# Side-chain swaps in a nanobody against a Rhodospirillales transcriptional regulatory protein

The surface covered by the starting nanobody centred on a helix near the C-terminal end of the target sequence, taken from a Rhodospirillales transcriptional regulatory protein. The helix and nearby loops presented acidic side chains beside a hydrophobic patch. All structures and effects on binding described here are computed estimates, presumably reasonable but never measured.

Target: MDHLDKGPGTGPAGEPGAGIVHIVDDDEPVRDSLKALLEAFSFDVRDFSSCREFLDGFDGDPRGCLVLDLHMPVMSGLEFLERHRGDLHGMPVIMVSGRGDPATFARAKEAGVVAVLEKPFDEDQLIDMLTGLLPDSV

Starting nanobody: QLQLVESGGGLVQAGGSLRLSCTASGSTGHMGWFRQGPGKEREFVAYIDKNGTATYYADSVKGRFTISRDNAKNTLYLQMNSLKSEDTAVYYCAASEGPSARRARVWGKGTRVTVSS

Predicted structure:
């Protein structure tokens, strides 16, 4: 964790752009629902409908988190990580998937994701994970 | 009110190993280790989720440190191998009290690790 929650150990969390949760998912209803959920818990969220859109819009600040859908057209989340993980500069990645495939999940973990969550995932679990991976709110 | 107590710190020679523990007074959500070296800001070391299956490490400790937890004992561990002088710090345990995402982490008082050359 590059940053800390609010408390005595409030590391480098004060910089602009820190703490953004990035959502990449081509399924608009799913993406909008997740954004609304996270915003209700006061996360700063940016969403993207594809990996290409994310790459064009990402500012390079690794002190956020990426919630990345596995199954997307043109470039899957796994292909994105295998090609572009270096462009994340160590930003933690949580992958989400609508269907389990043990071989694909193993590849995602080899690519260094924090976790793979199968949809529909436990919302409380995701929220707790994000609070542990993001800097304090500023 | 959740309380966290760290133990296992001490003096160790470079290249050596040390295992830290953190006992929580009750069940927790995510847990993590942080450290603060002399004159530095507290920095992230490692993260583990509630179920003990998802972990994440700072680049400076990957491959050398291993975080784990035993939820039956409400205890978090940090196995530190191949220690270096730059690992000298006070190590703090941190935990969430549950899924209330915006609540600040609860912190232990820290345990000191000194790595001698």
């Amino acid at each position: 964790m590059d940053h800390l929650d609010k408390g005595p150990g409030t590391g480098p969390a004060g910089e602009p752009g820190a703490g953004i949760v990035h959502i990449v998912d081509d399924d608009e209803p799913v993406r909008d629902s997740l954004k609304a959920l996270l915003e209700a818990f006061s996360f700063d969220v940016r969403d993207f409908s594809s990996c290409r859109e994310f790459l064009d819009g990402f500012d390079g600040d690794p002190r956020g988190c990426l919630v990345l859908d596995l199954h997307m057209p043109v470039m899957s989340g796994l292909e994105f990580l295998e090609r572009h993980r270096g462009d994340l500069h160590g930003m933690p990645v949580i992958m989400v998937s609508g269907r389990g495939d043990p071989a694909t999940f193993a590849r995602a973990k080899e690519a260094g994701v924090v976790a793979v969550l199968e949809k529909p995932f436990d919302e409380d679990q995701l929220i707790d994970m994000l609070t542990g991976l993001l800097p304090d709110s500023v | 009110q959740l309380q966290l107590v760290e133990s296992g710190g001490g003096l160790v020679q470079a290249g050596g190993s040390l295992r830290l523990s953190c006992t929580a007074s009750g069940s927790t959500g995510h847990m993590g280790w942080f450290r603060q070296g002399p004159g530095k800001e507290r920095e992230f070391v490692a993260y583990i989720d509630k179920n003990g299956t998802a972990t994440y490490y700072a680049d400076s400790v990957k491959g050398r440190f291993t975080i784990s937890r035993d939820n039956a004992k409400n205890t978090l561990y940090l196995q530190m191998n191949s220690l270096k002088s730059e690992d000298t710090a006070v190590y703090y345990c941190a935990a969430s009290e549950g899924p209330s995402a915006r609540r600040a982490r609860v912190w232990g008082k820290g345990t000191r690790v000194t790595v001698s050359s």

Numbering is sequential along each chain and follows no antibody scheme. Initially, binder H30 and S96 hydrogen-bonded to target D128, and binder R105 to the backbone of target T131 and G132. Binder Y47 and Y56 lay against target V114 and L133. Each variant was built from, and compared with, the best design so far, called the parent. All swaps were in the binder.

1. The A54I+R103Y+R105K variant was predicted to bind more strongly, and became the parent. Where R103 had no steady partner, Y103 lay against target F41, D124, I127 and D128 and hydrogen-bonded to D124. Tyrosine plausibly suited this mixed patch, offering a ring for nonpolar surfaces and a hydroxyl for the carboxylate. K105 bonded to the target backbone at T131 and L134 instead of T131 and G132, while I54 only grazed target V114, on which A54 had rested. The nanobody also shifted, bringing its F34 and F44 against target residues L133 to P135. No swap could be credited alone.

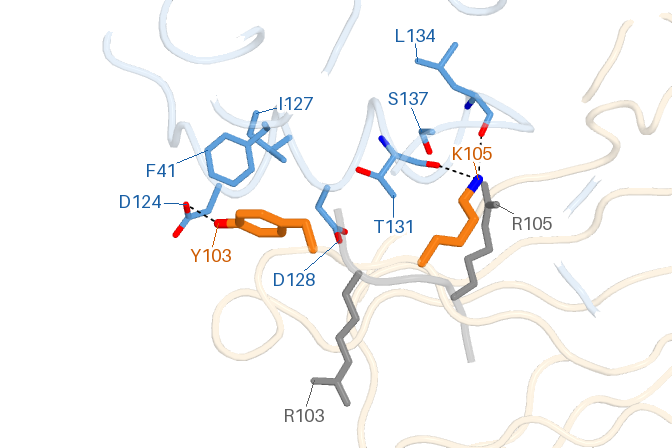
R105K and R103Y near target F41, D124, T131 and L134, with old side chains gray, new ones orange and target residues blue. Only one of the repeated predictions is pictured each time, with dashes for its possible hydrogen bonds; the description keeps to bonds found in a majority of the models.

2. According to the prediction, G29L+S96V+P99I made the binder far worse at holding the target. In the parent, G29 had brushed target D128, S96 had hydrogen-bonded to it, and P99 had no steady contact. Valine could not supply that bond, and replacing glycine and proline may have altered the loop shapes. The variant could not be placed reliably, so the cause stayed open.

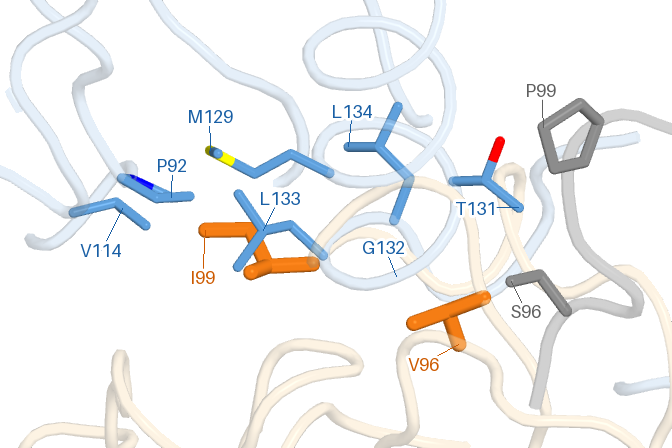
P99I and S96V overlaid on the parent's pose, with target M129, T131 and G132.

3. Y47L+Y56S+Y103R+K105S amounted to a large downgrade in predicted binding, with no dependable docked arrangement. It removed the rings that had covered target M129, G132 and L133 (binder Y47), target P92 and V114 (binder Y56), and target F41 and I127 (binder Y103). The lysine that reached the target backbone also went. Losing so much fitted surface together was a plausible cause.

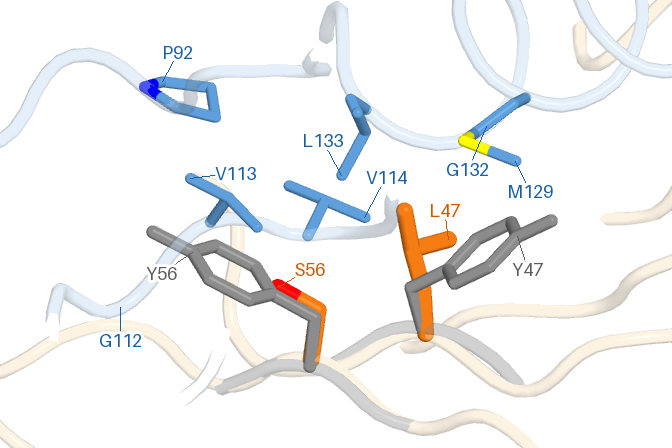
Y47L and Y56S overlaid on the parent's pose, with target P92, V114, M129 and L133.

4. The S100G+Y103F variant was expected to bind much less strongly, and its position on the target was uncertain. Phenylalanine kept the ring of Y103 but lacked the hydroxyl that had bonded to target D124. S100 had no steady contact, although glycine there could have loosened the loop. Either swap might have been responsible.

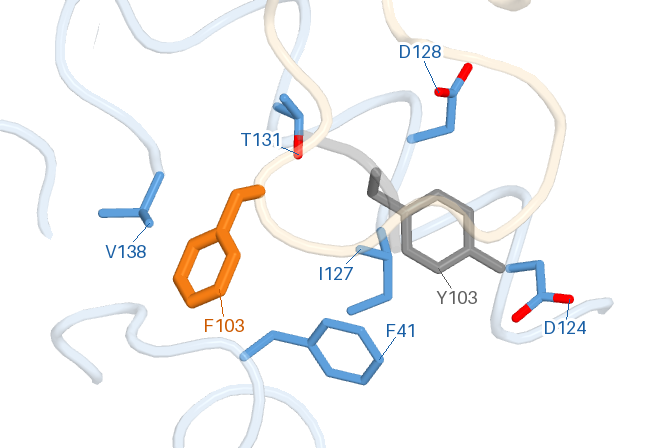
Y103F overlaid on the parent's pose, with target F41, D124, I127 and D128.

5. In the prediction, S96L+E97R+Y103R+K105R left the binder far worse at holding the target, without a trustworthy pose. It gave up the S96 bond to target D128 and the Y103 ring against target F41 and I127, and replaced both the backbone-binding K105 and the unengaged E97. Extra positive charge might seem suited to an acidic helix, but apparently did not compensate.

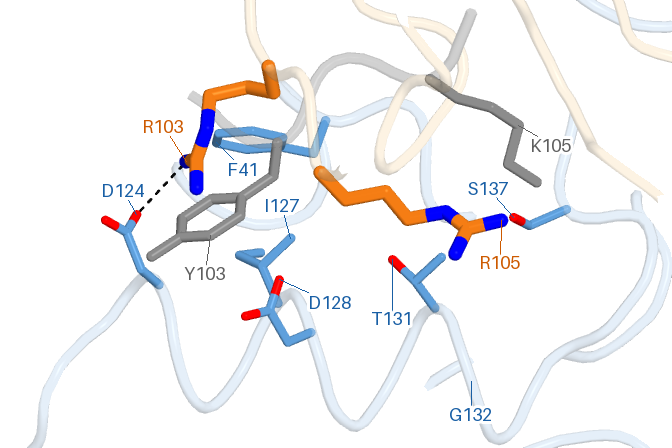
Y103R and K105R with target F41, D124, D128 and T131.

6. Y56N+S96R was a steep downgrade in modelled binding. Asparagine could hardly reproduce the broad contact of Y56 with target P92 and V114. Arginine can pair with aspartate, but may have been too long for the spot where S96 met target D128. With no credible complex to inspect, both explanations remained inferences.

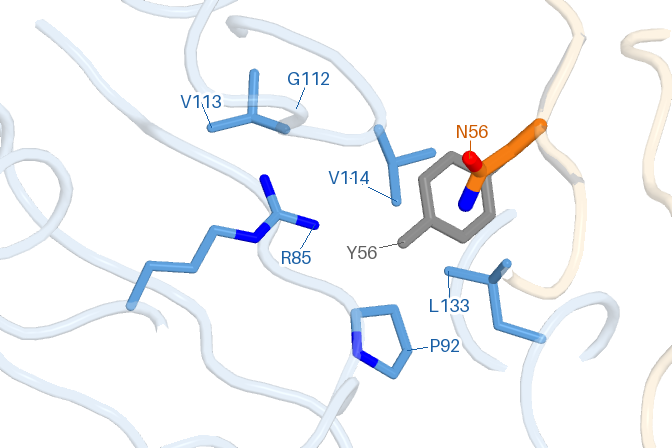
Y56N overlaid on the parent's pose, with target P92, V114 and L133.

7. The S96L+E97I variant was predicted to bind far more weakly, and found no well-defined placement. Neighbouring polar residues became hydrophobic, although only S96 had a steady target partner, D128. Crowding by leucine or a change in loop shape could have mattered as much as the missing hydrogen bond.

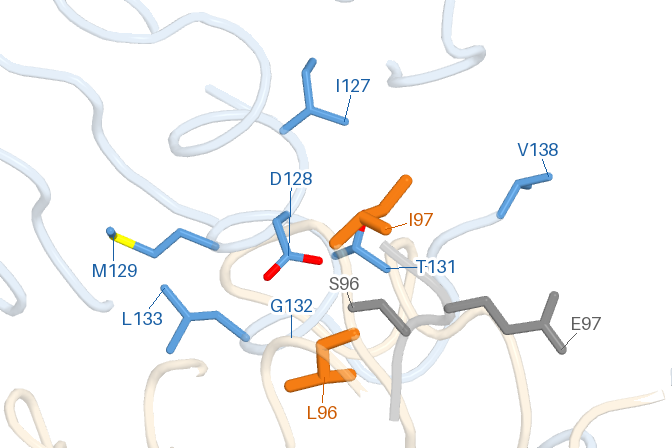
E97I and S96L overlaid on the parent's pose, with target D128, T131 and G132.

8. According to the prediction, G29A+R102P made the binder about as good at holding the target as the parent, which was retained. A29 grazed target D128 as glycine had, and P102 traded the arginine's faint contact with target F41 for one with D128. An unfavourable approach of binder E41 to target E15 disappeared without evident benefit. Both positions seemed peripheral in this pose.

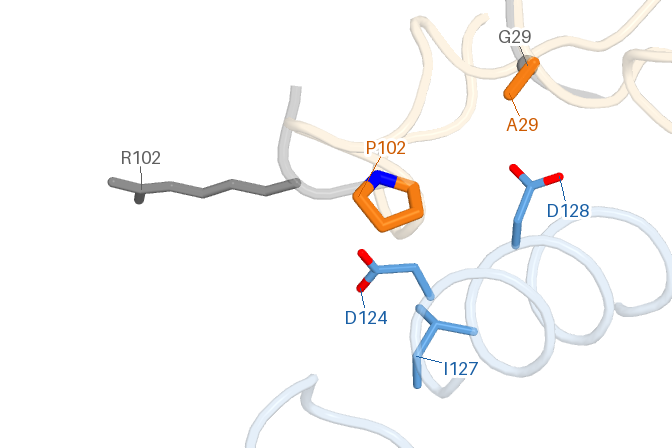
R102P and G29A near target D124, I127 and D128, with the parent overlaid on the variant's pose.

9. H30S+S96T+P99I+Y103F counted as a major downgrade in computed binding, and its contacts could not be assigned. In the parent, H30 had bonded to target D128 and rested against T131 and G132, S96 had also bonded to D128, and P99 had been unengaged. As in variant 4, phenylalanine removed the hydroxyl directed at target D124. This recurrence suggested a role for the hydroxyl, though neither variant isolated it.

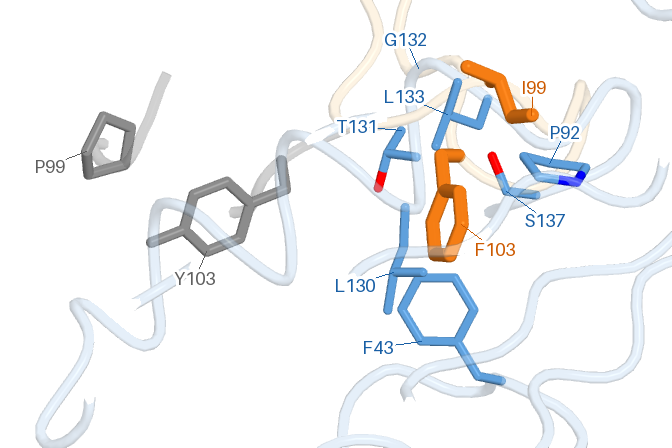
Y103F and P99I overlaid on the parent's pose, with target F43, T131 and L133.

10. The Y47D+S96A variant was expected to bind much less strongly, with no convincing pose. Y47 had covered target M129, G132 and L133, a largely nonpolar patch where burying a carboxylate would be costly. Nearby target acids might also have repelled it. Alanine meanwhile removed the S96 hydroxyl that had bonded to target D128, and the effects could not be separated.

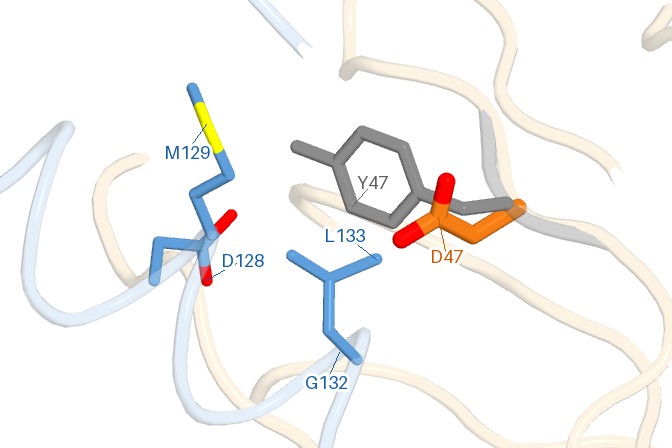
Y47D overlaid on the parent's pose, with target D128, M129, G132 and L133.

11. As modelled, H30Q+Y47H+S96R made the binder far worse at holding the target. H30 and S96, both partners of target D128, changed together, and a smaller, more polar ring replaced Y47, which had lain over target M129 and L133. The new contacts were unresolved, but the result fitted variants 5, 6 and 7, which also carried a larger side chain at binder position 96.

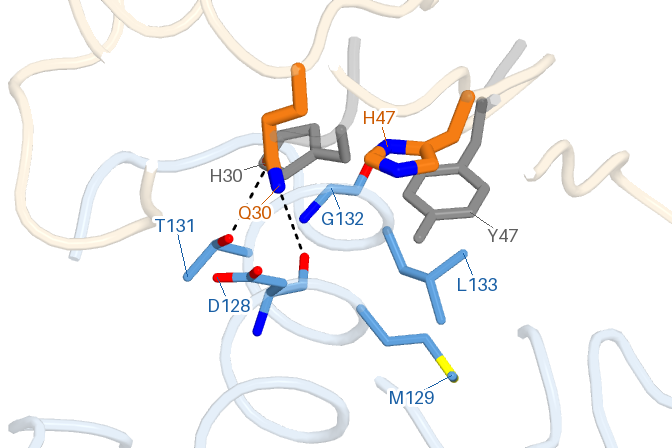
H30Q and Y47H with target D128, M129, G132 and L133.

12. I54P+P99R represented a severe downgrade in expected binding, leaving the docking uncertain. The parent's contacts did not explain this, since I54 had only skimmed the target around V114 and M129, and P99 had no steady partner. Because proline restricts the backbone, adding one and removing another may have reshaped the binding loops.

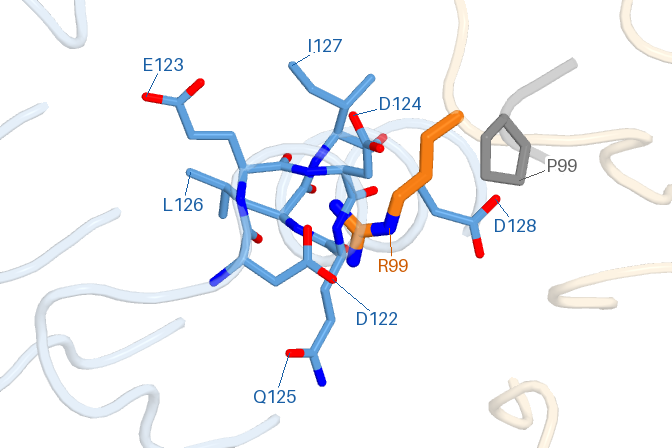
P99R overlaid on the parent's pose, with target D122, D124 and D128.

13. The H30S+A104I variant was predicted to bind more strongly, and replaced the parent. S30 kept the backbone-mediated hydrogen bonds with target D128 but lost the histidine's bond to that side chain and its packing against T131 and G132. I104 lightly touched target T131, where alanine had made no steady contact. The smaller residue at position 30 may have let the nanobody resettle: its I54 now pressed against target V114, its S96 against target T131, and its E41 no longer lay near target E15. Although H30S had also appeared in variant 9, it was evidently not harmful in every setting.

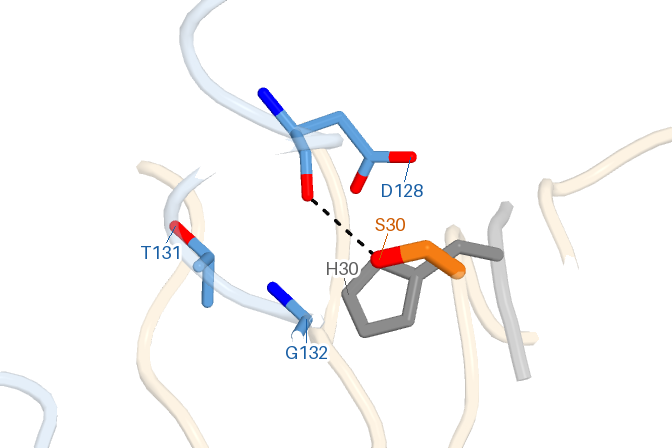
H30S with target D128, T131 and G132.

14. According to the prediction, G29L+D49S+N51S made the binder worse at holding the target. L29 packed against target D128, which glycine had merely brushed, and binder S30 gained a hydrogen bond to it. However, binder I54 and S96 lost their packing against target V114 and T131, respectively. Binder positions 49 and 51 had no steady contact before or after, so any effect of theirs was presumably indirect.

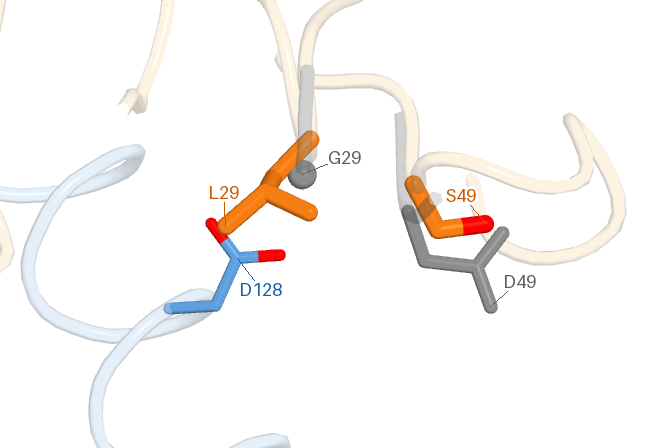
G29L and D49S with target D128.

15. K50Y+R102Y+Y103S+K105D was a heavy downgrade in predicted binding, and yielded no reliable complex. K50 had grazed target D128, while R102 had lain against target F41 and bonded to the backbone of A40. Serine removed the Y103 ring from the same patch, and aspartate could not donate the hydrogen bonds that K105 had made to the target backbone. The loss of positive charge probably also suited the acidic helix poorly.

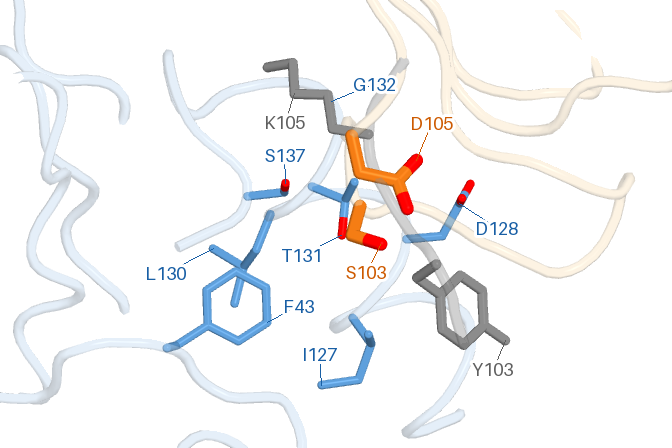
Y103S and K105D overlaid on the parent's pose, with target I127, D128 and T131.

16. The G29L+S96V+G98K+A101G variant was expected to bind more strongly, and was kept. At previously unengaged positions, K98 formed a salt bridge with target D124 and G101 grazed target F41. L29 rested against target D128, binder S30 gained a bond to that residue, and binder K105 added packing against target G132. V96 lost the serine's bond to D128 but stayed against target T131, so that bond was dispensable here. G29L and S96V had both been in variant 2, suggesting that their effect depended on the surrounding sequence or that P99I had done the damage there.

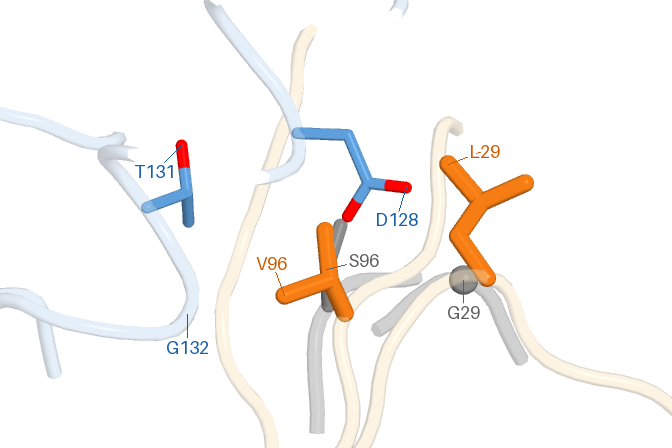
S96V and G29L with target D128, T131 and G132.

Variant 16 was the best design overall, with predicted binding far better than that of the start. It carried G29L+H30S+A54I+S96V+G98K+A101G+R103Y+A104I+R105K, accumulated from variants 1, 13 and 16.

Final nanobody: QLQLVESGGGLVQAGGSLRLSCTASGSTLSMGWFRQGPGKEREFVAYIDKNGTITYYADSVKGRFTISRDNAKNTLYLQMNSLKSEDTAVYYCAAVEKPSGRYIKVWGKGTRVTVSS

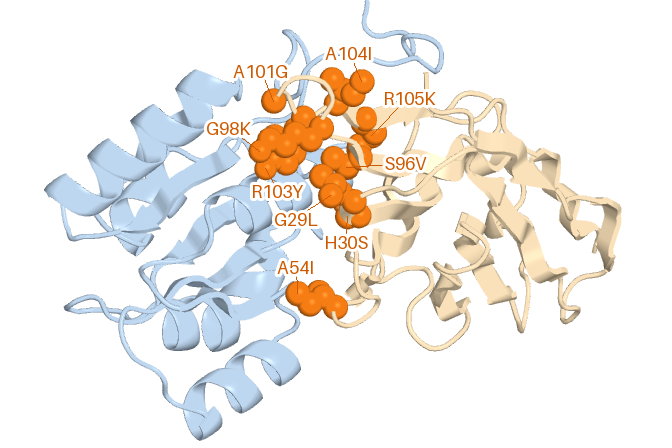
The final complex, with the target pale blue, the binder pale orange and side chains that differ from the start as orange spheres.

Because swaps always came in groups, the preferences at single positions remained inferences. Along the target helix, the predictions favoured a binder tyrosine at 103, covering target F41 and I127 while bonding to D124. They also favoured lysines at binder 98 and 105, the former pairing with target D124 and the latter bonding to the backbone of target T131, G132 and L134. Target D128 was best met by a small hydrogen-bonding residue at binder 30, with leucine alongside at 29. Binder 96 suited a compact side chain, serine or valine in the retained designs.

On the hydrophobic patch, the predictions favoured keeping aromatic binder Y47 over target M129 and L133 and binder Y56 over target P92 and V114, with the binder's aliphatic I54 against target V114 and A115. They disfavoured combinations that replaced any of these interface tyrosines, even with phenylalanine at 103, put leucine or arginine at 96, introduced aspartate at 47 or 105, or removed the binder's P99.